# A minibinder for the loops of EutQ

How does a helical protein grip a surface made largely of loops? The site on the ethanolamine utilization protein EutQ considered here mixes small hydrophobic patches with charged side chains and exposed backbone. A binder must cover the nonpolar parts while offering partners to the polar groups it shields from water.

Target sequence: MGVSLSKLISKSKTSKQAAPEKMGSTPAFKHFSKVQSEFKPPLIANENAFLGDVASSESNDPEKPISCGIYRLEKGTPLVYTYTYHEMKIILEGEFDISDETGQSVHAVAGDVFYFPKGSVITFKTNTYGLAFYTGQRKEGAA

Starting binder, 93 residues: GRRIARALRRMARLMKADVRRQSRTNPEKRLTPEQLARTAAAIDVQIRKYEALARRDRARARDFLIQWLQMMSGVLSPEFIAQQIAEVRRLLQ

The two are predicted to dock like this:
């Protein structure tokens, strides 16, 4: 299913899945160009932790939204974060040392992917800087 | 309403004062002048966000504020954080 699911629906009634949309029209996809280089997330914690959402499905799915965006950490205070939702994250630039409450610790570099389960307590730190893209199962702005 | 907004704006002022105090008196929390200014501005932005959220969803604003205060442990004193969390629970119950 390429660029637009609504335009390419095969008309197979058997392919309908979780939530038949009742809004009368299929929403268009959205494109956010050059997010890695041009989106500057705001400072949200300590002196050095920046995070901002880029897009959310909340307006189209208020009960089970996903929200994505950019997280940047500068050298400095480690960020300790308690996840109240599930999140996937990919490292885009730089490096992080990432650890959890089970004693697991990973040195992460660009291309590394993480799953942070709901209920986990994660510590993020970096010796330089780190930049990541995330998608979390939560409402927009809830981080 | 207006009572919550005043309390949150007061909290922002107290937070900024504690950040400056910690930076001056605790070598592990020392910040440059640029970092101090950036942190102070970010506190104002976050408090306005939670003020707006509290008008729509008080319980959510409370929970997010408490988590945010805990995330600020690198720049605030533990005693200040505990005091503000207690105040948030009263203010936004």
């Amino acid at each position: 299913m390429g660029v637009s699911l609504s335009k390419l629906i095969s008309k197979s009634k058997t392919s309908k899945q979780a939530a038949p949309e009742k809004m009368g029209s299929t929403p268009a996809f959205k494109h956010f160009s050059k997010v890695q280089s041009e989106f500057k997330p705001p400072l949200i914690a300590n002196e050095n932790a920046f995070l901002g959402d880029v897009a959310s499905s909340e307006s189209n799915d208020p009960e089970k939204p996903i929200s994505c965006g950019i997280y940047r950490l500068e050298k400095g205070t480690p960020l300790v974060y308690t996840y109240t939702y599930h999140e996937m994250k990919i490292i885009l630039e730089g490096e992080f040392d990432i650890s959890d409450e089970t004693g697991q610790s990973v040195h992460a570099v660009a291309g590394d992917v993480f799953y942070f389960p709901k209920g986990s307590v994660i510590t993020f730190k970096t010796n330089t800087y780190g930049l990541a893209f995330y998608t979390g199962q939560r409402k927009e702005g809830a981080a | 309403g207006r009572r919550i907004a005043r309390a949150l704006r007061r909290m922002a002022r107290l937070m900024k004062a504690d950040v400056r105090r910690q930076s001056r008196t605790n070598p592990e929390k020392r910040l440059t002048p640029e970092q101090l200014a950036r942190t102070a501005a970010a506190i104002d932005v976050q408090i306005r966000k939670y003020e707006a959220l509290a008008r729509r969803d008080r319980a959510r604003a409370r929970d997010f504020l408490i988590q945010w205060l805990q995330m600020m442990s690198g720049v605030l004193s533990p005693e200040f954080i505990a005091q503000q969390i207690a105040e948030v629970r009263r203010l936004l119950q």

All structures and binding effects here are computed, and none is measured. Each trial makes two mutations in the binder, so their effects cannot be cleanly separated. It is compared with the baseline, the best design so far, and its mutations are carried forward only if it becomes the new baseline.

## Helix 3 and its surroundings

Trial 1, Asp18Glu + Phe64Asn, leaves predicted affinity about the same. Position 18, in helix 1, has no lasting contact with the target in either form. Phe64, in helix 3, rests against the target's Ala142, which the shorter Asn only grazes. The aromatic ring therefore seems dispensable.

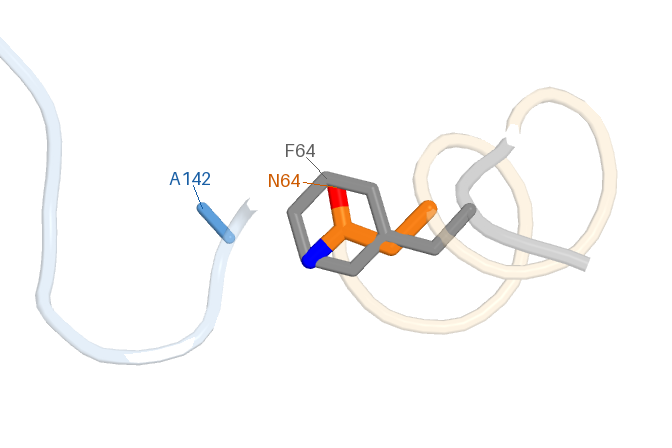
Phe64Asn near the target's Ala142, with the old side chain gray, the new one orange and target residues blue. Here and below, any dashes link polar atoms that lie close in one sampled model; only those that persist from model to model count as bonds in the text.

With Met11Leu + Phe64Gln in trial 2, the modelled interface improves, giving a new baseline. Gln is one methylene longer than Asn and keeps the packing against the target's Ala142, while its amide may suit a partly exposed edge. The binder's Met71 also gains contact with target Ala45. Position 11 stays off the interface, but an effect through helix 1 remains possible.

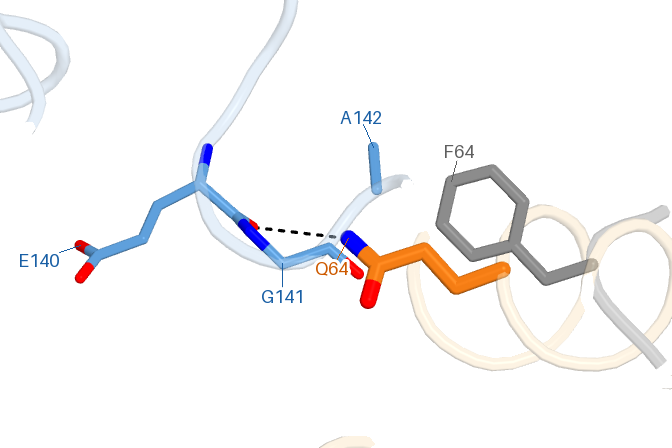
Phe64Gln beside target Glu140, Gly141 and Ala142.

Trial 3, Ala42Arg + Trp68Arg, is predicted to bind far worse. In the baseline, Ala42 in helix 2 touches the target's Leu43, and Trp68 in helix 3 hydrogen-bonds to the backbone of its Ile44. The variant has no reliable placement on the target. Two long, charged side chains are plausibly hard to accommodate against this nonpolar stretch.

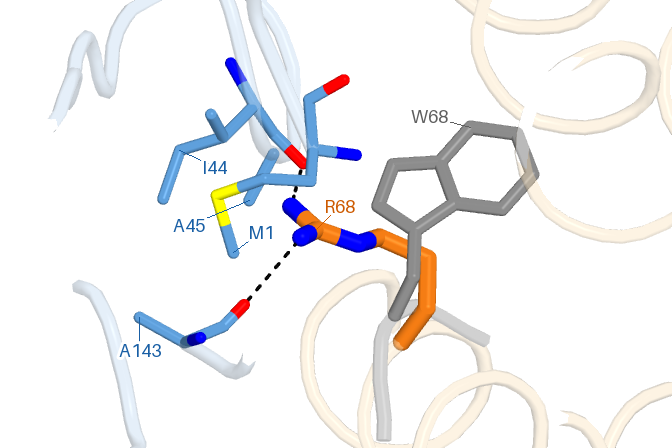
Trp68Arg with target Met1, Ile44, Ala45 and Ala143.

Predicted affinity is much lower for trial 4, Gln67Trp + Gly74Tyr. Gln67, in helix 3, packs and hydrogen-bonds with the target's Tyr81 and also bonds to its Thr82 backbone. Gly74, in the following loop, makes a backbone hydrogen bond to target Asn46. With both replaced by bulky aromatics, the binding mode becomes uncertain, perhaps through crowding or a distorted loop.

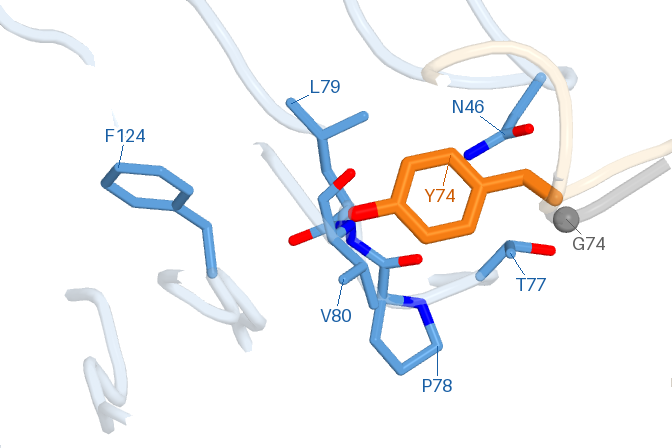
Gly74Tyr laid onto the baseline pose, near target Asn46, Thr77, Pro78, Leu79, Val80 and Phe124.

In trial 5, Gln64His + Ser73Ala, the predicted effect is strongly negative. His64 still meets the target's Ala142, and loop position 73 brushes its Asn46 both before and after. The binder's Met71 loses target Ala45, but these small changes do not explain so large a drop.

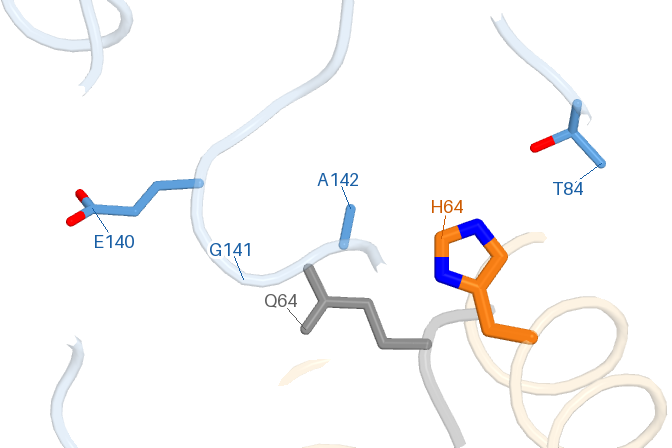
Gln64His among target Thr84, Glu140, Gly141 and Ala142.

Val75Thr + Phe80Val, trial 6, comes out far behind in the prediction. Loop position 75 stays against the target's Asn46, now with a hydroxyl in place of a methyl, and the binder's Met71 again loses target Ala45. Position 80, in helix 4, has no regular target contact, though removing its ring might loosen the binder's own packing.

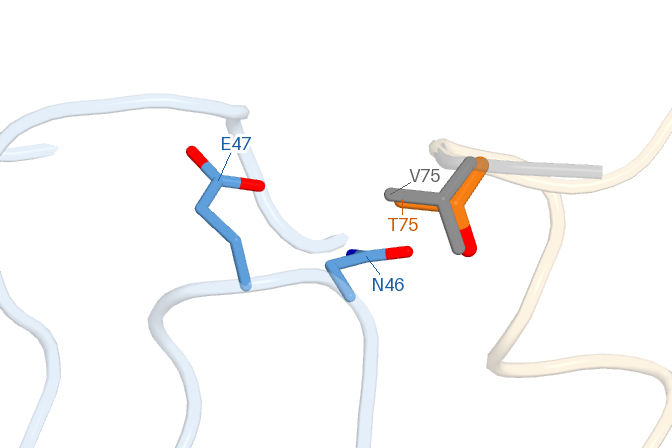
Val75Thr next to target Asn46 and Glu47.

## Helix 2 and the flanks of the site

Trial 7, Ala42Leu + Trp68Phe, has lower predicted affinity. Leu42 extends the packing from the target's Leu43 to its Ile44 and Ala45. Phe68, however, lacks the indole NH of Trp, so it loses the hydrogen bond to target Ile44 and hardly reaches that residue. Added nonpolar contact may be poor compensation for leaving a backbone group unpaired.

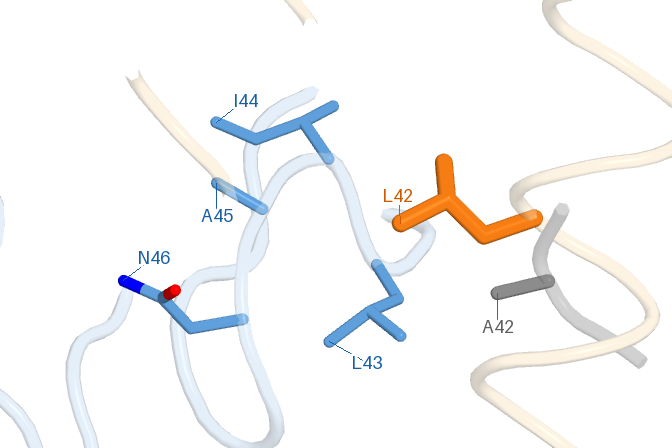
Ala42Leu along target Leu43, Ile44, Ala45 and Asn46.

The modelled interface deteriorates sharply in trial 8, Leu31Phe + Arg60Lys. Phe31, in the loop before helix 2, lies against the target's Glu47 as Leu did. Arg60, in helix 3, forms a salt bridge with target Glu58 and packs against Lys139, whereas Lys60 holds neither. The binder shifts, and its Met71 leaves target Ala45. Keeping the positive charge is not enough in this pair.

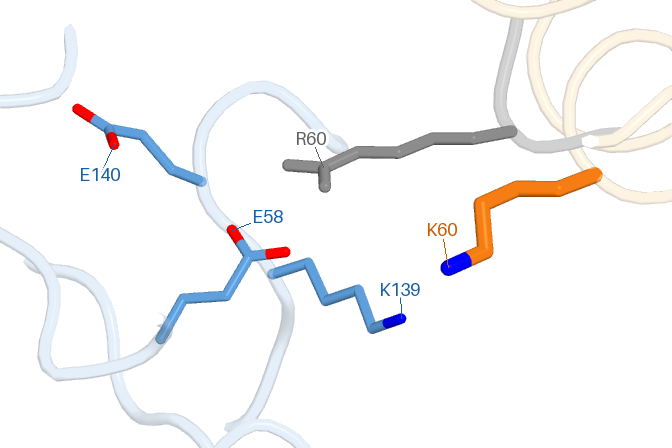
Arg60Lys with target Glu58, Lys139 and Glu140.

Trial 9, Gln64Leu + Met71Leu, is roughly level in the prediction. Leu64 keeps contact with the target's Ala142. In helix 3, Leu71 retains target Tyr81 but gives up Ala45, and the binder's Gln67 loses its packing on target Tyr81 and its bond to Thr82. Losing the contact between position 71 and target Ala45 thus need not be costly.

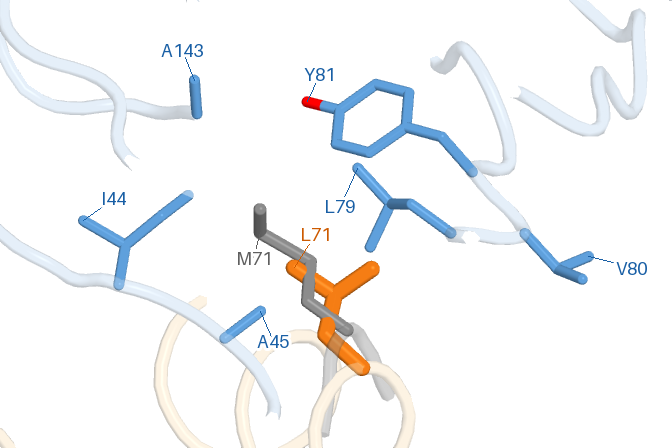
Met71Leu amid target Ile44, Ala45, Leu79, Val80, Tyr81 and Ala143.

Ala7Gly + Thr39Ile, trial 10, is predicted to bind better and becomes the baseline. Thr39, in helix 2, only skims the target's Leu43, Asn46 and Glu47, while Ile39 settles against the last two. Even polar residues have carbon atoms that a hydrophobic neighbor can cover. This is the likelier source of the gain, since position 7, in helix 1, stays off the interface.

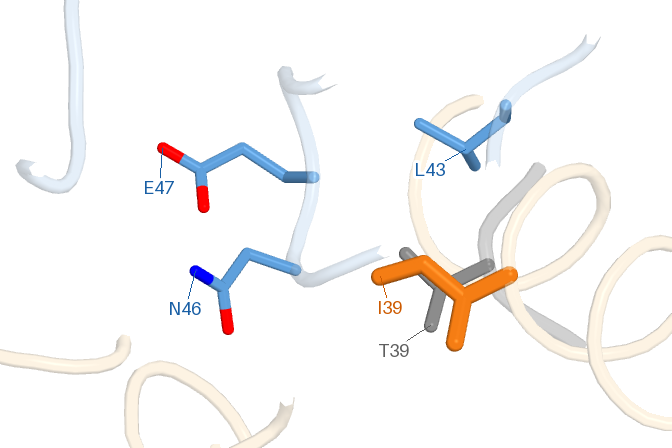
Thr39Ile facing target Leu43, Asn46 and Glu47.

For trial 11, Lys49Leu + Gly74Asn, predicted affinity is far lower, and no dependable pose emerges. Lys49, in helix 2, donates a hydrogen bond to the target's Gly141 backbone, which Leu cannot do. Gly74, bonded to target Asn46, has now been replaced in two variants with uncertain poses. The loop may need glycine's small size or backbone freedom.

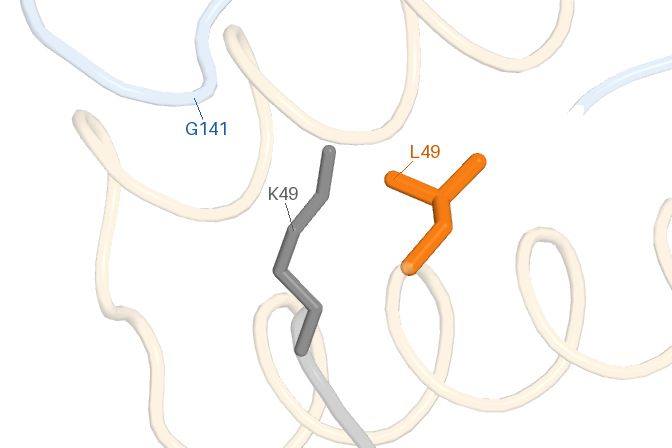
Lys49Leu laid onto the baseline pose, near target Gly141.

Trial 12, Gln67Lys + Met72Tyr, has an essentially neutral predicted effect. Lys67 keeps its packing on the target's Tyr81 and exchanges the Thr82 bond for bonds to Tyr81 and Thr84. Tyr72, in helix 3, spreads from target Ala45 onto Ile44 and Asn46. The binder's Arg60 and Trp68 also gain contacts, but its Met71 loses target Leu79 and a backbone bond to Asn46. Gains and losses may cancel.

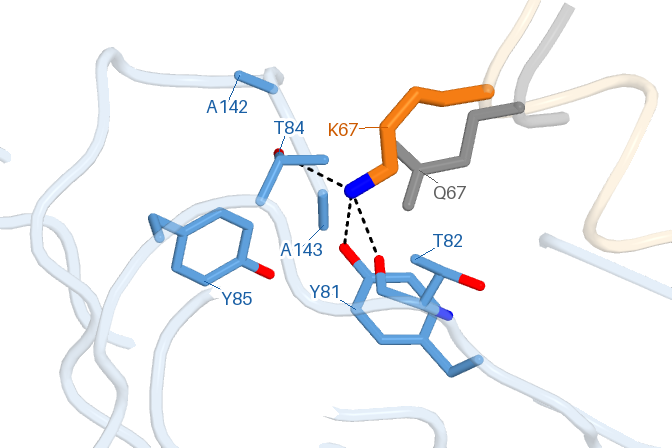
Gln67Lys near target Tyr81, Thr82, Thr84, Tyr85, Ala142 and Ala143.

## Along the target's Leu43–Glu47 loop

Trial 13, Leu31Lys + Ala42Asn, comes out ahead in the prediction and is the new baseline. Each mutation keeps its packing and adds a hydrogen bond. Lys31 lies along the target's Glu47 and reaches its Thr77, while Asn42 touches target Leu43 and bonds to the Ile44 backbone. The binder's Arg60 engages target Glu58 and Glu140, although its Lys49 and Met71 each lose a hydrogen bond. Either mutation, or both, could account for the gain.

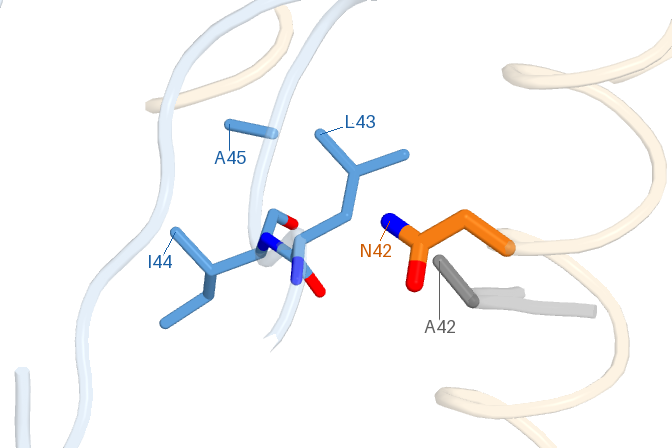
Ala42Asn against target Leu43, Ile44 and Ala45.

The predicted effect of trial 14, Asn42Tyr + Gln64Leu, is negative and large. Tyr42 packs and makes backbone hydrogen bonds with the target's Leu43 and Ile44, but Leu64 scarcely reaches its Gly141 and Ala142. The binder's Arg60 loses its salt bridge, and its Gln67 moves from target Tyr81 and Thr82 toward Ala142 and Ala143. Leu64 was tolerated in trial 9, so the bulky ring may be what disturbs helix 3.

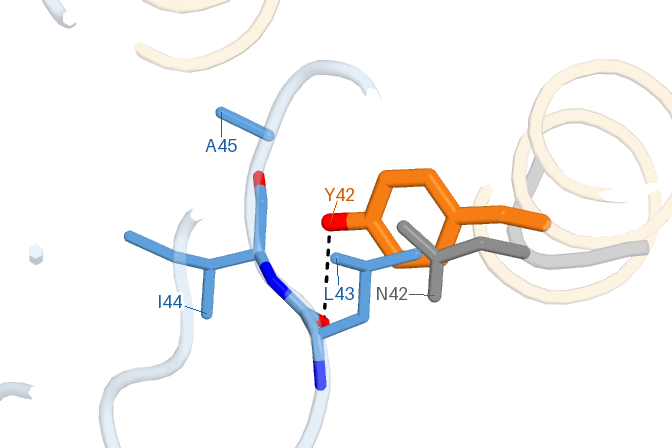
Asn42Tyr beside target Leu43, Ile44 and Ala45.

Lys31Tyr + Arg60Asn, trial 15, is predicted to bind worse. Tyr31 keeps the target's Glu47 but drops the bond to its Thr77. Short, neutral Asn60 gives up all of arginine's contacts, with target Glu58, Lys139 and Glu140. The binder's Gln35 also leaves target Glu47, and gains at binder positions 42, 49 and 74 apparently fail to compensate.

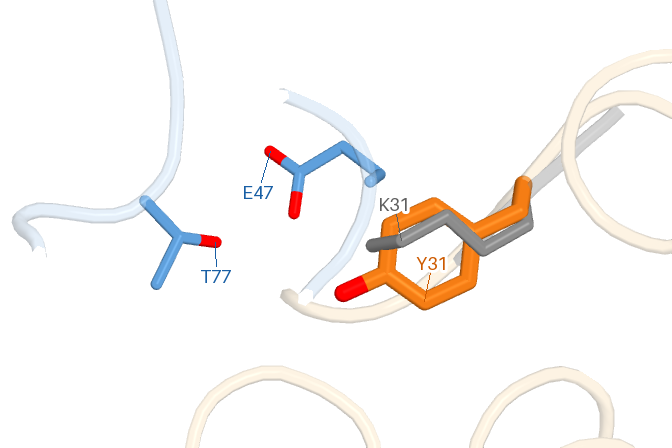
Lys31Tyr with target Glu47 and Thr77, the old binder laid onto the new pose.

In trial 16, Ile39Ala + Asn42His, the modelled interface deteriorates greatly. Ala39 no longer reaches the target's Asn46 and Glu47. His42, like Tyr42, packs and hydrogen-bonds with target Leu43 and Ile44, while the binder's Arg60 comes close to the like charge of target Lys139. Both the gap at 39 and the ring at 42 may contribute.

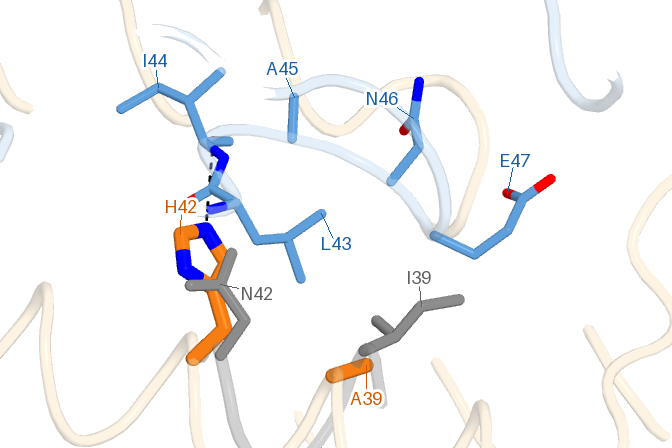
Asn42His + Ile39Ala along the target's loop from Leu43 to Glu47.

Predicted affinity is lower after trial 17, Lys49Ile + Arg60Lys. Position 49 gives up only a glancing contact with the target's Gly2. This time Lys60 keeps the salt bridge to target Glu58, but loses the Lys139 packing and the Glu140 backbone bond, and the binder's Met71 loses target Ala45. Arginine's broad guanidinium group probably serves several partners better than a single amine can.

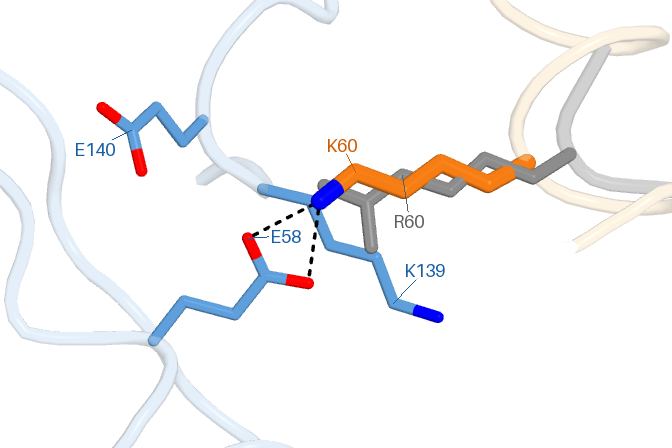
Arg60Lys near target Glu58, Lys139 and Glu140.

Trial 18, Ile39Val + Met72Glu, leaves the predicted binding about unchanged. Val39 preserves the packing against the target's Asn46 and Glu47. Since Val is close to Thr in size, nonpolar character may matter here as well as reach. Glu72 stays on target Ala45 and adds a bond to the Asn46 backbone, a gain perhaps offset by the cost of desolvating its charge.

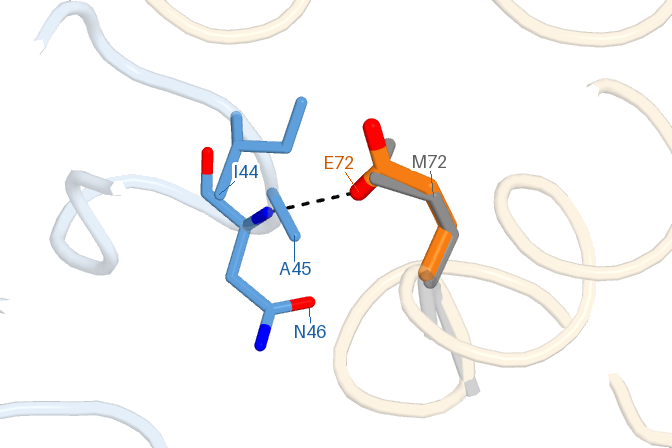
Met72Glu beside target Ile44, Ala45 and Asn46.

## The whole interface

The best design is that of trial 13, carrying Ala7Gly + Met11Leu + Leu31Lys + Thr39Ile + Ala42Asn + Phe64Gln. It is predicted to bind far better than the starting binder, and its interface is modelled with confidence.

Final binder: GRRIARGLRRLARLMKADVRRQSRTNPEKRKTPEQLARIAANIDVQIRKYEALARRDRARARDQLIQWLQMMSGVLSPEFIAQQIAEVRRLLQ

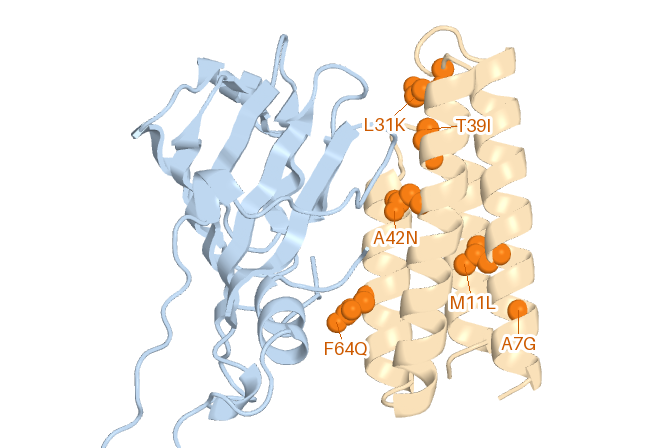
The final complex, with the target pale blue, the binder pale orange and side chains that differ from the start as orange spheres.

The predictions favor a binder that follows the target's Leu43–Glu47 loop, combining close packing with hydrogen bonds to its backbone. The binder's Asn42 and Trp68 bond to target Ile44, Gln46 to target Leu43, and Arg38 to target Glu47. A branched nonpolar residue at 39, Ile or Val, covers target Asn46 and Glu47, with Val75 also against Asn46. Lys31 supplies both a long aliphatic stem and a donor for target Thr77.

Along helix 3, the predictions favor Arg at 60 for target Glu58, Lys139 and Glu140, and Gln at 64 against target Ala142. Position 67 suits a long polar side chain, Gln or Lys, over target Tyr81, and position 71 a nonpolar one, Met or Leu. Position 72 appears tolerant.

The changes to avoid, with the caution that each was tried in a pair, are bulky residues at 42, rings at 31, and replacement of Arg60, Trp68 or Gly74. Additional contacts at one position do not guarantee higher predicted affinity, particularly when the same design gives up polar partners elsewhere.